# Mutating a minibinder against a SET domain-containing protein

The target was a SET domain-containing protein from the Patescibacteria group.

Target sequence: MKSYLSHKTEKRKSKIDNSGWGLFAKEGIKKDEIVGIKAGHIIERQEFDKRGGFSSKTGEATLQIADDFFLGPLNSKEIEDIMMSVNHSCSPNIGFMGNIIVVAMRDIKKGEELATDYVMHINYPKFNMKCLCNQKGCRKVITGQDWQNKKLQKKYGKYFSSYLRNKF

Starting binder sequence: MKKEKKLEKLIKTLSKKLGKEIEYKILKEPNGKPLVAGSLGDQPIDPFPIKEAIEDFEALLKLI

Structure prediction before any mutation:
């Protein structure tokens, strides 16, 4: 079971402090081009909570795809193949079409780190993360309820995951 | 029902565009929400919630 990543991408050490590996463009990527498609097992909210949520090692490789469903590894052996290594940025260049398809939000130049704003896919009240992206307008704290912010809804528009965008 | 018919149409269209057979079936969830399971060629695909599957297939169709 392996997440799809475009041949135009590669993993490198992230430019974002304390983020480990990141995903990078190794050649130009056009707006709305598919960057990746997430794979994994379907995990229900109660089971995800029991496993430690997003703070667990497997949870770090997990994507929320619906209010009560998450897509990710069930054990550490699956993490490498399932993890896309997409970090958070308050100035993202990739977002969603559907719930598992990751696309470029604009033309992306070779060498750019590919990052999403986690607001576009997380609806999880227990989620709280200090942001180290150092971008202009950094929100400093990212929560699992940020998707309710009308300014962010307008800013990212169609690139919110569908399960969240359908709630606007 | 309506979602099942929409899924069937989407899969037929996707199968034609991709030139690949997409097998699927609807499964009953423990919590009452239907799942979609299937295969792409010989690779089984874990069950996926039908509403979200439709959303992702629609997105894929627009992008290819």
């Amino acid at each position: 079971m392996k997440s799809y990543l475009s041949h135009k991408t590669e993993k490198r050490k992230s430019k974002i402090d304390n983020s480990g590996w990141g995903l990078f463009a190794k050649e130009g990527i056009k707006k709305d081009e598919i960057v990746g498609i997430k794979a994994g097992h379907i995990i229900e909210r109660q089971e995800f909570d029991k496993r430690g949520g997003f703070s667990s090692k497997t949870g770090e490789a997990t994507l929320q795809i619906a209010d009560d469903f998450f897509l990710g590894p069930l054990n550490s052996k699956e993490i490498e193949d399932i993890m896309m290594s997409v970090n958070h940025s308050c100035s993202p260049n990739i977002g969603f079409m559907g719930n598992i398809i990751v696309v470029a939000m604009r033309d992306i130049k070779k060498g750019e780190e590919l990052a999403t704003d986690y607001v576009m896919h997380i609806n999880y009240p227990k989620f709280n993360m200090k942001c180290l992206c150092n971008q202009k307008g950094c929100r400093k704290v990212i929560t699992g309820q940020d998707w309710q912010n009308k300014k962010l809804q307008k800013k990212y528009g169609k690139y919110f995951s569908s399960y969240l965008r359908n709630k606007f | 029902m309506k979602k099942e018919k929409k899924l069937e149409k989407l899969i037929k269209t996707l199968s034609k565009k991709l030139g690949k057979e997409i097998e699927y079936k609807i499964l009953k969830e423990p919590n009452g929400k239907p799942l979609v399971a299937g295969s792409l060629g010989d690779q089984p695909i874990d069950p996926f919630p039908i509403k979200e599957a439709i959303e992702d297939f629609e997105a894929l169709l627009k992008l290819i």

The structures and binding effects described here were all predicted, not measured, and may be mistaken.

## Trial 1: Leu60→Tyr

We began in the binder's second helix, where Leu60→Tyr ranked far higher than the starting design. Leucine had only grazed the target's Ile34 and Ile101, whereas tyrosine rested against both. The binder's Leu40 also gained contact with the target's Ile37 and Ile101, so the larger ring probably helped close up a hydrophobic cluster. This variant became the working design.

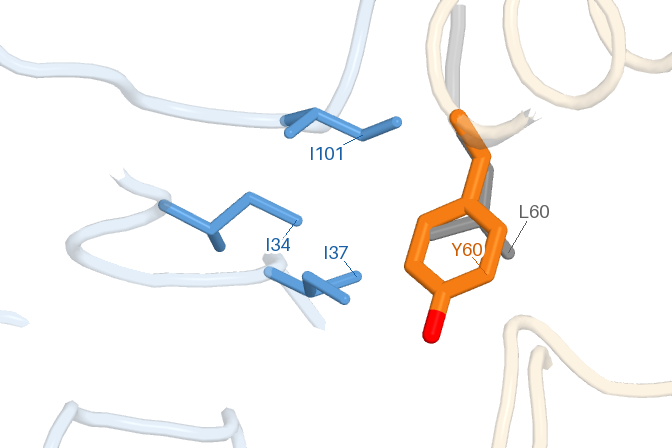
Leu60→Tyr, with the old side chain in gray, the new one in orange, and the target's Ile34, Ile37 and Ile101 in blue. In every panel, a dashed line is a polar contact in that particular model; a bond that most other predictions lack is treated as absent in the text.

## Trial 2: Phe48→Glu

Phe48→Glu, in a binder loop, was predicted to diminish binding sharply. Phenylalanine had lain against the target's Ile65 and Ile100, and with glutamate the binder could no longer be placed reliably. Isoleucine side chains offer a charge nothing in exchange for the water it must shed, which likely explained the loss. Phe48 stayed.

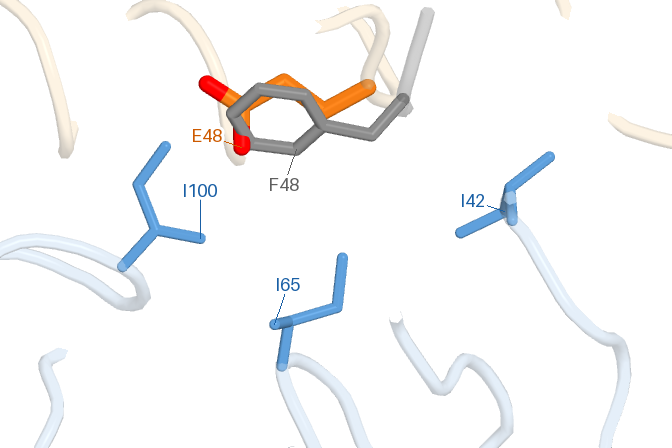
Phe48→Glu, overlaid on the earlier pose, with the target's Ile42, Ile65 and Ile100.

## Trial 3: Leu40→Tyr

At another loop position, Leu40→Tyr ranked far below the working design and was dropped. Leucine had touched the target's Ile37, Ile100 and Ile101; tyrosine kept the first two but lost Ile101. Its polar hydroxyl may have been hard to accommodate in this greasy patch.

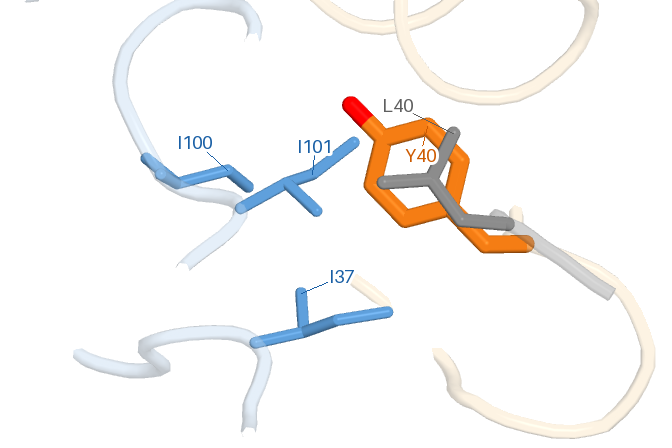
Leu40→Tyr beside the target's Ile37, Ile100 and Ile101.

## Trial 4: Asp56→Phe

Back in the second helix, Asp56→Phe ranked much lower. Consider what the aspartate had been doing: it sat against the target's Gly98, Asn99 and Ile100, and hydrogen-bonded to the backbone of the latter two. A phenyl ring cannot make those bonds, which was plausibly why this variant had no dependable binding position. Asp56 was kept.

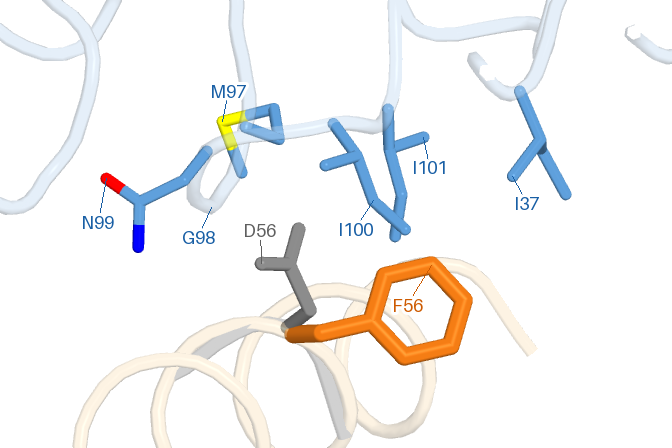
Asp56→Phe, overlaid on the earlier pose, with the target's Gly98, Asn99 and Ile100.

## Trial 5: Glu52→Lys, Glu55→Asp and Leu63→Tyr

Together, the helix mutations Glu52→Lys, Glu55→Asp and Leu63→Tyr were predicted to diminish binding greatly, and none was kept. Glu52 had touched the target's Ala66 and Asn99, while Glu55 had hydrogen-bonded to its Asn99 and Asn166. Leu63 had nestled among the target's Asp32, Ile34, Met97 and Val103. The new complex was too uncertain to read, and the reversed charge, the shorter reach or the bulkier ring could each have contributed.

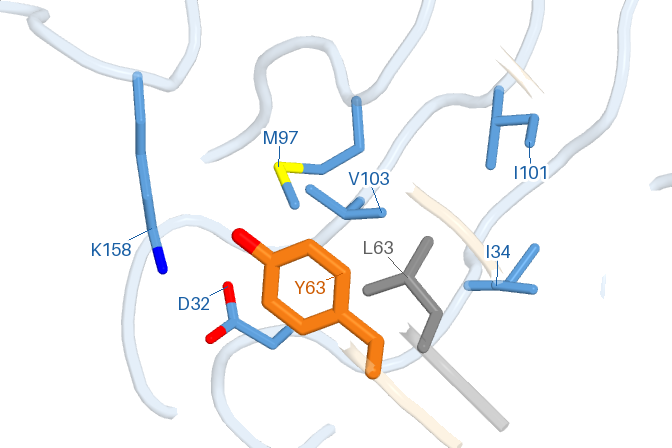
Leu63→Tyr, overlaid on the earlier pose, with the target's Asp32, Ile34, Met97 and Val103.

## Trial 6: Asp56→Thr

What about a small polar residue at binder position 56? Asp56→Thr ranked far lower and was set aside, with no clear placement on the target. Threonine can form hydrogen bonds, but its short, branched, neutral side chain probably could not reproduce the carboxylate's hold on the target backbone at Asn99 and Ile100.

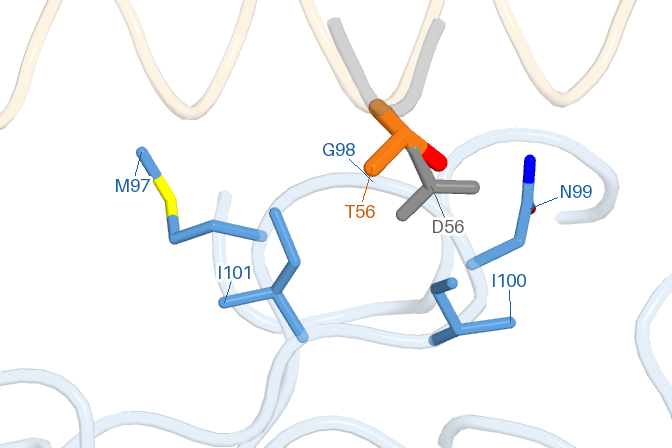
Asp56→Thr, overlaid on the earlier pose, with target residues Met97 through Ile101.

## Trial 7: Asp46→Phe

The loop mutation Asp46→Phe was predicted to boost binding. Aspartate had touched the target's Met1 and hydrogen-bonded to the backbone of its Gly40. Phenylalanine gave up that bond, kept Met1 and added the target's Ala39. In this particular background, the extra nonpolar contact may have outweighed the lost bond. Phe46 joined Tyr60 in the working design.

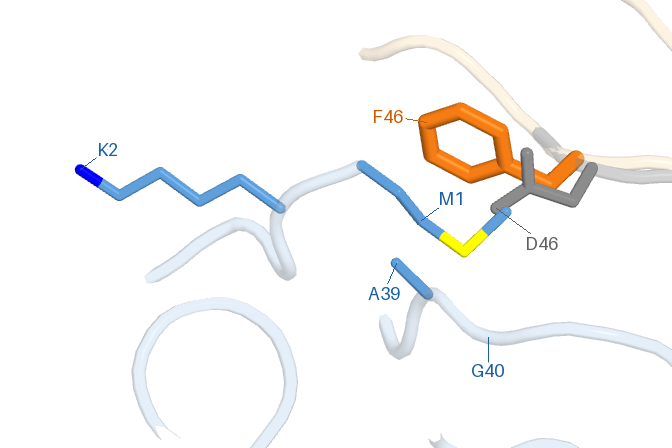
Asp46→Phe beside the target's Met1, Lys2, Ala39 and Gly40.

## Trial 8: Leu40→Arg, Phe46→Arg and Ala59→Val

A variant combining Leu40→Arg and Phe46→Arg at loop positions with Ala59→Val in the helix ranked far lower and was discarded. All three original residues had faced nonpolar target side chains: Leu40 met Ile37 and Ile101, Phe46 met Met1 and Ala39, and Ala59 met Met97. Arginine's charge may have suited those surfaces poorly, or valine may have crowded the helix. No trustworthy arrangement emerged, and the effects could not be separated.

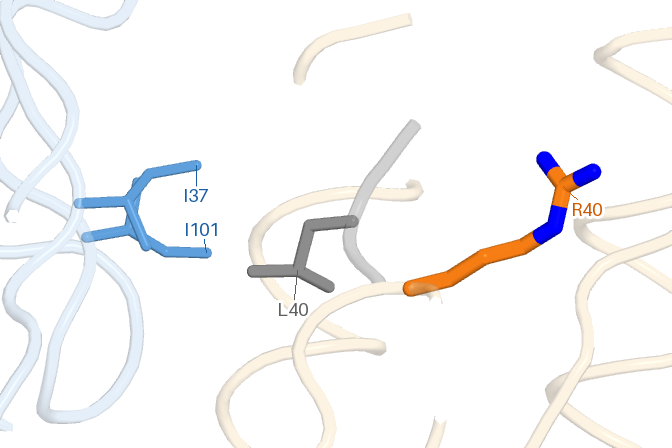
Leu40→Arg, overlaid on the earlier pose, with the target's Ile37 and Ile101.

## Trial 9: Phe48→Leu, Asp56→Trp and Ala59→Ser

Next came Phe48→Leu, Asp56→Trp and Ala59→Ser, jointly predicted to diminish binding severely. The set shrank the loop side chain facing the target's Ile65 and Ile100, removed the helix carboxylate that bonded to the target backbone, and put a hydroxyl where alanine had met the target's Met97. The binder's position became uncertain. Given trials 4 and 6, losing Asp56 might have been enough by itself. Nothing was carried forward.

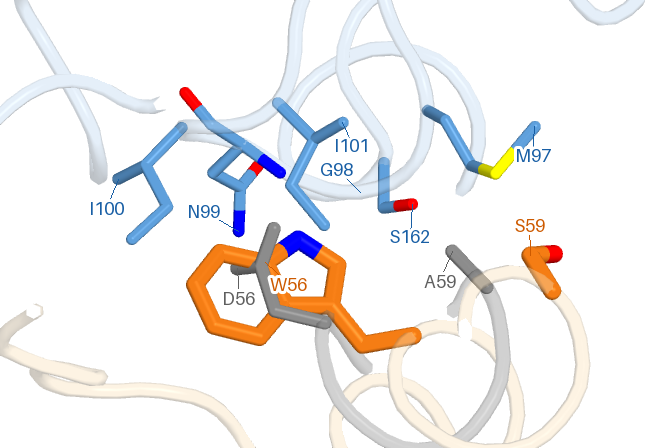
Asp56→Trp and Ala59→Ser with target residues Met97 through Ile101 and Ser162.

## Trial 10: Gln43→Glu, Tyr60→Leu and Leu63→Ile

With Gln43→Glu, Tyr60→Leu and Leu63→Ile, the binder ranked much lower, so the working design stood. The loop residue Gln43, which had touched the target's Tyr4 and Ile37, acquired a charge. In the helix, the ring against the target's Ile34 and Ile101 disappeared, and the side chain facing its Met97 and Val103 changed shape. Undoing trial 1 probably hurt, but the complex was poorly defined and the other mutations may have shared the blame.

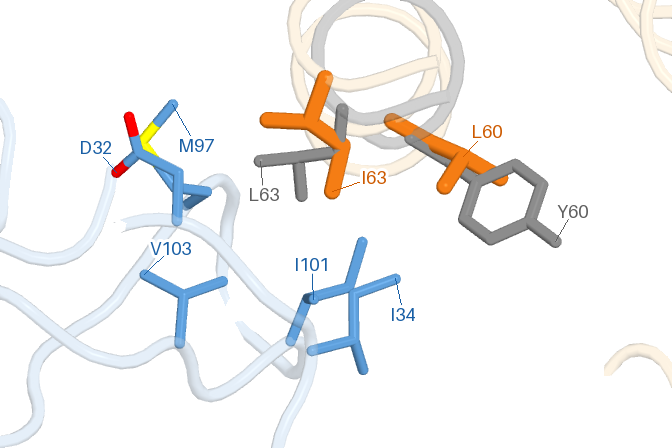
Leu63→Ile and Tyr60→Leu, overlaid on the earlier pose, with the target's Ile34, Met97, Ile101 and Val103.

## Trial 11: Ala37→Phe

In the binder's second strand, Ala37→Phe ranked far lower and was not kept. Neither residue made lasting contact with the target, so direct contacts did not explain the result. Elsewhere, the binder's Phe46 lost the target's Ala39, and the binder's Glu52 lost its backbone hydrogen bond to the target's Asn99. The bulky ring may have disturbed the binder's own shape.

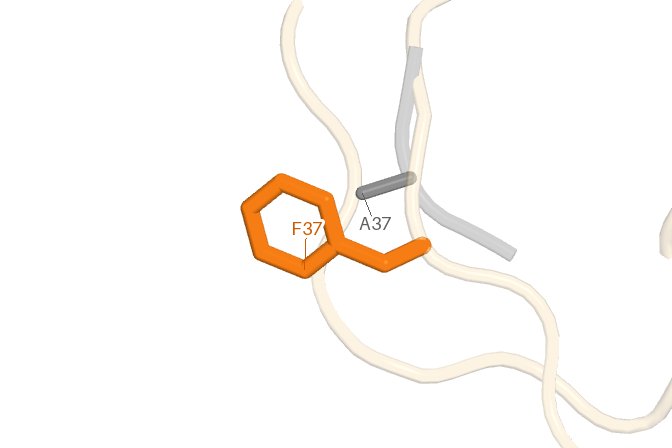
Ala37→Phe, with no target residue near enough to be drawn.

## Trial 12: Phe46→Asp, Glu55→Ser and Asp56→Ser

Combining Phe46→Asp, Glu55→Ser and Asp56→Ser was predicted to diminish binding markedly. The first mutation reversed trial 7, while the others shortened the helix side chains that had hydrogen-bonded to the target's Asn99, Ile100 and Asn166. Serine was probably too short to preserve that network, although no mutation was isolated here. The variant lacked a convincing fit and went no further.

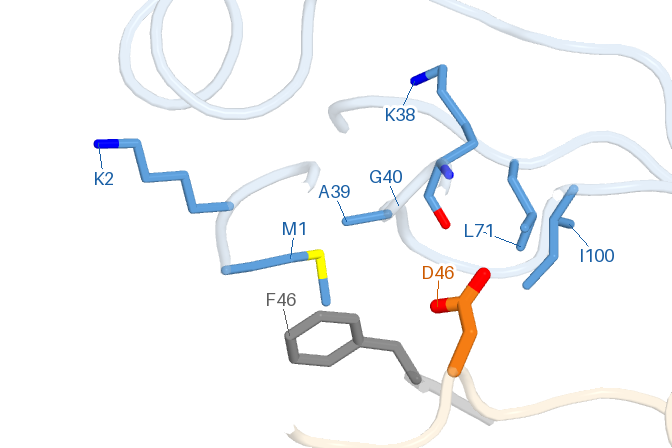
Phe46→Asp, overlaid on the earlier pose, with the target's Met1, Ala39 and Gly40.

## Trial 13: Glu52→Ala

On its own, Glu52→Ala in the second helix ranked far lower. Glutamate had lain along the target's Ile65, Ala66 and Asn99, with a hydrogen bond from its own backbone to Asn99. Alanine only brushed Asn99, and that bond was gone. The long side chain may therefore have served as a contact surface that held the backbone in place. Glu52 remained.

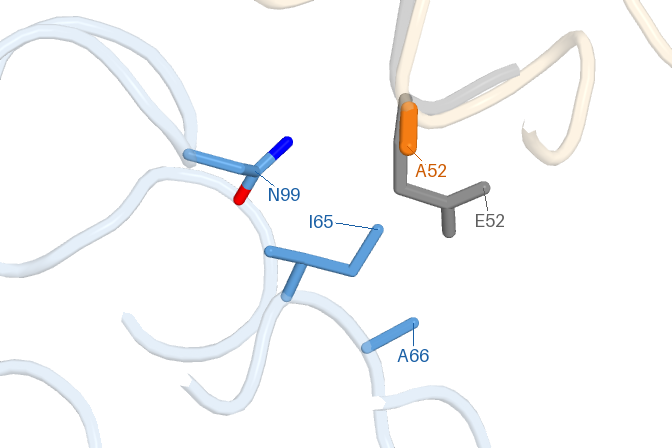
Glu52→Ala beside the target's Ile65, Ala66 and Asn99.

## Trial 14: Glu29→Ser, Asn31→Ser and Leu40→Phe

Glu29→Ser in the first strand, with Asn31→Ser and Leu40→Phe in loops, was predicted to boost binding. Neither Glu29 nor Asn31 had engaged the target consistently, but both serines hydrogen-bonded to its Glu44, and Ser31 did so through its backbone too. Hydroxyls suit a carboxylate, and removing Glu29 may also have eased charge repulsion. Phe40 retained leucine's contacts with the target's Ile37 and Ile101. This trial alone could not divide the credit, and all three entered the working design.

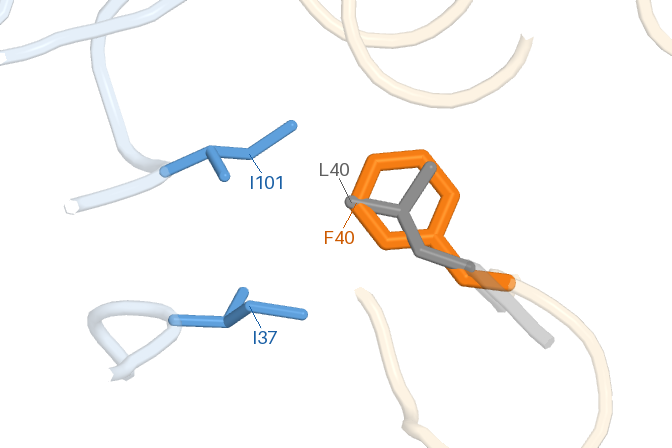
Leu40→Phe beside the target's Ile37 and Ile101.

## Trial 15: Phe40→Leu

Reversing just one of those mutations, Phe40→Leu, gave a design that ranked lower. Phenylalanine had thus made a contribution of its own, and it stayed. Both side chains touched the target's Ile37 and Ile101, so the partners alone did not explain the difference. Perhaps the ring covered them more fully, without the hydroxyl that tyrosine had brought in trial 3.

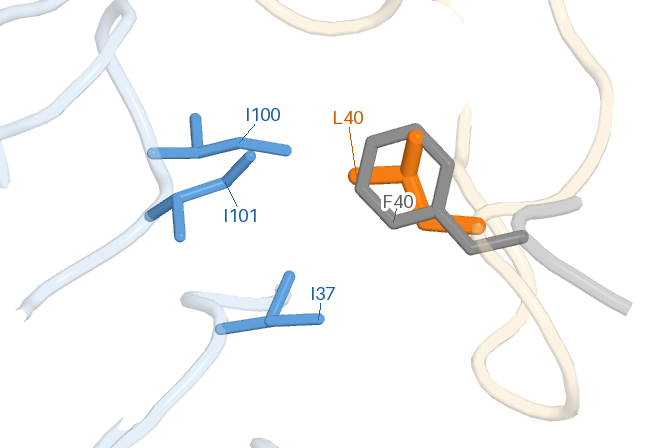
Phe40→Leu beside the target's Ile37, Ile100 and Ile101.

## Trial 16: Tyr60→Gly

Tyr60→Gly was predicted to diminish binding steeply and was rejected. Glycine lost the target's Ile34 and scarcely reached its Ile101, while the binder's Phe40 came away from the target's Ile37 and Ile101. Notice the echo of trial 1: binder positions 40 and 60 seemed to support each other. Glycine's flexibility may also have loosened the helix.

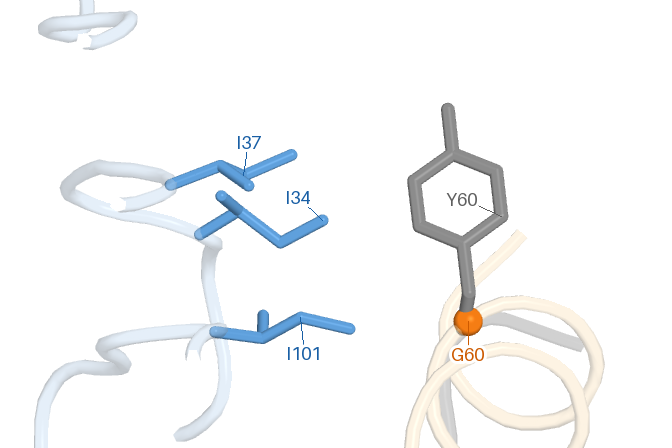
Tyr60→Gly beside the target's Ile34, Ile37 and Ile101.

## Trial 17: Ala59→Leu

One residue earlier in the helix, Ala59→Leu ranked far lower. Alanine had fitted against the target's Met97, but with leucine no reliable complex was modelled. Leucine and methionine are chemically compatible, so the likelier problem was too little room. Ala59 was retained.

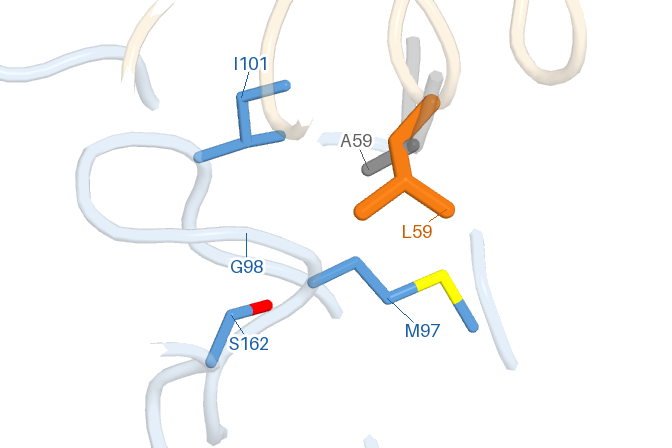
Ala59→Leu with the target's Met97, Gly98, Ile101 and Ser162.

## Trial 18: Phe46→Asp

Tried alone, Phe46→Asp ranked about level with the working design. Aspartate kept the loop's contacts with the target's Met1 and Ala39 and restored the hydrogen bond to its Gly40 backbone. The ring's advantage in trial 7 therefore seemed to depend on the surrounding sequence. With no clear gain from the swap, Phe46 stayed.

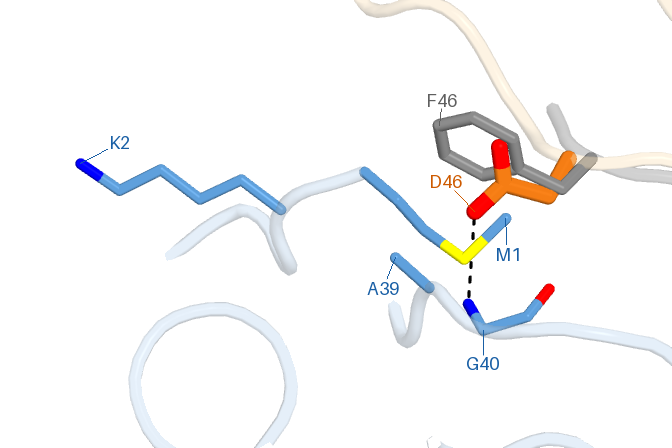
Phe46→Asp beside the target's Met1, Lys2, Ala39 and Gly40.

## Trial 19: Glu52→Asp, Asp56→Glu and Ala59→Arg

The helix mutations Glu52→Asp, Asp56→Glu and Ala59→Arg together ranked far lower and were not adopted. The acidic swaps preserved charge but altered the reach toward the target's Ala66, Asn99 and Ile100, while arginine put bulk and charge where alanine had met the target's Met97. Any of these could have left the binder's placement unresolved.

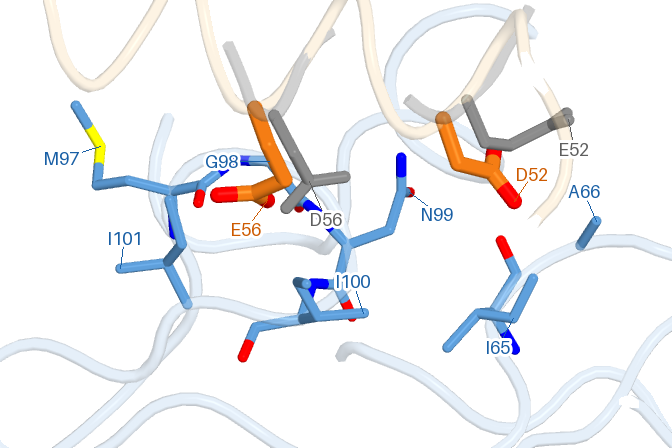
Asp56→Glu and Glu52→Asp, overlaid on the earlier pose, with the target's Ile65, Ala66, Asn99 and Ile100.

## What the predictions favored

The best design overall came from trial 14 and ranked far higher than the start. It carried Glu29→Ser, Asn31→Ser, Leu40→Phe, Asp46→Phe and Leu60→Tyr.

Final binder sequence: MKKEKKLEKLIKTLSKKLGKEIEYKILKSPSGKPLVAGSFGDQPIFPFPIKEAIEDFEAYLKLI

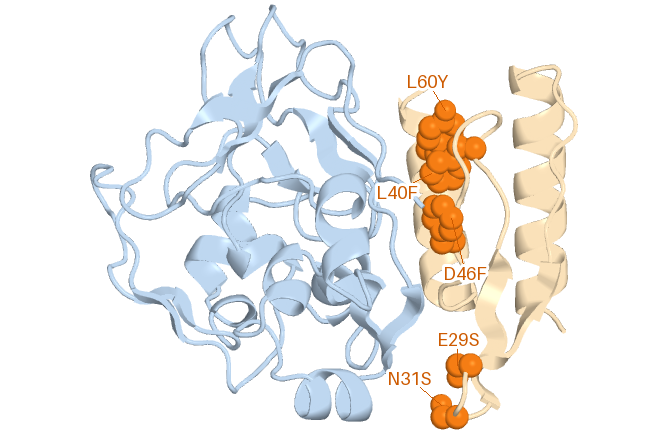
The whole final complex, with the target in pale blue, the binder in pale orange, and side chains that differ from the start as orange spheres.

So what did this target want? The predictions favored broad hydrophobic coverage, with the binder's Tyr60 and Phe40 over the target's Ile34, Ile37 and Ile101, and the binder's Phe48 against the target's Ile65 and Ile100. They also favored a precise fit along the binder's second helix: Asp56 bonding to the target backbone at Asn99 and Ile100, a long Glu52 beside the target's Ala66, and a small Ala59 against its Met97.

The binder's Glu55 and Leu63 extended that helical face, and its Ser29 and Ser31 offered hydrogen bonds to the target's Glu44, though these four were only changed in combinations. Binder position 46 accepted either phenylalanine or aspartate in the final background.

In the binder, the predictions argued against an acidic residue at 48, tyrosine at 40, added bulk at 37 or 59, trimming 52 or 60, and every replacement tried for Asp56.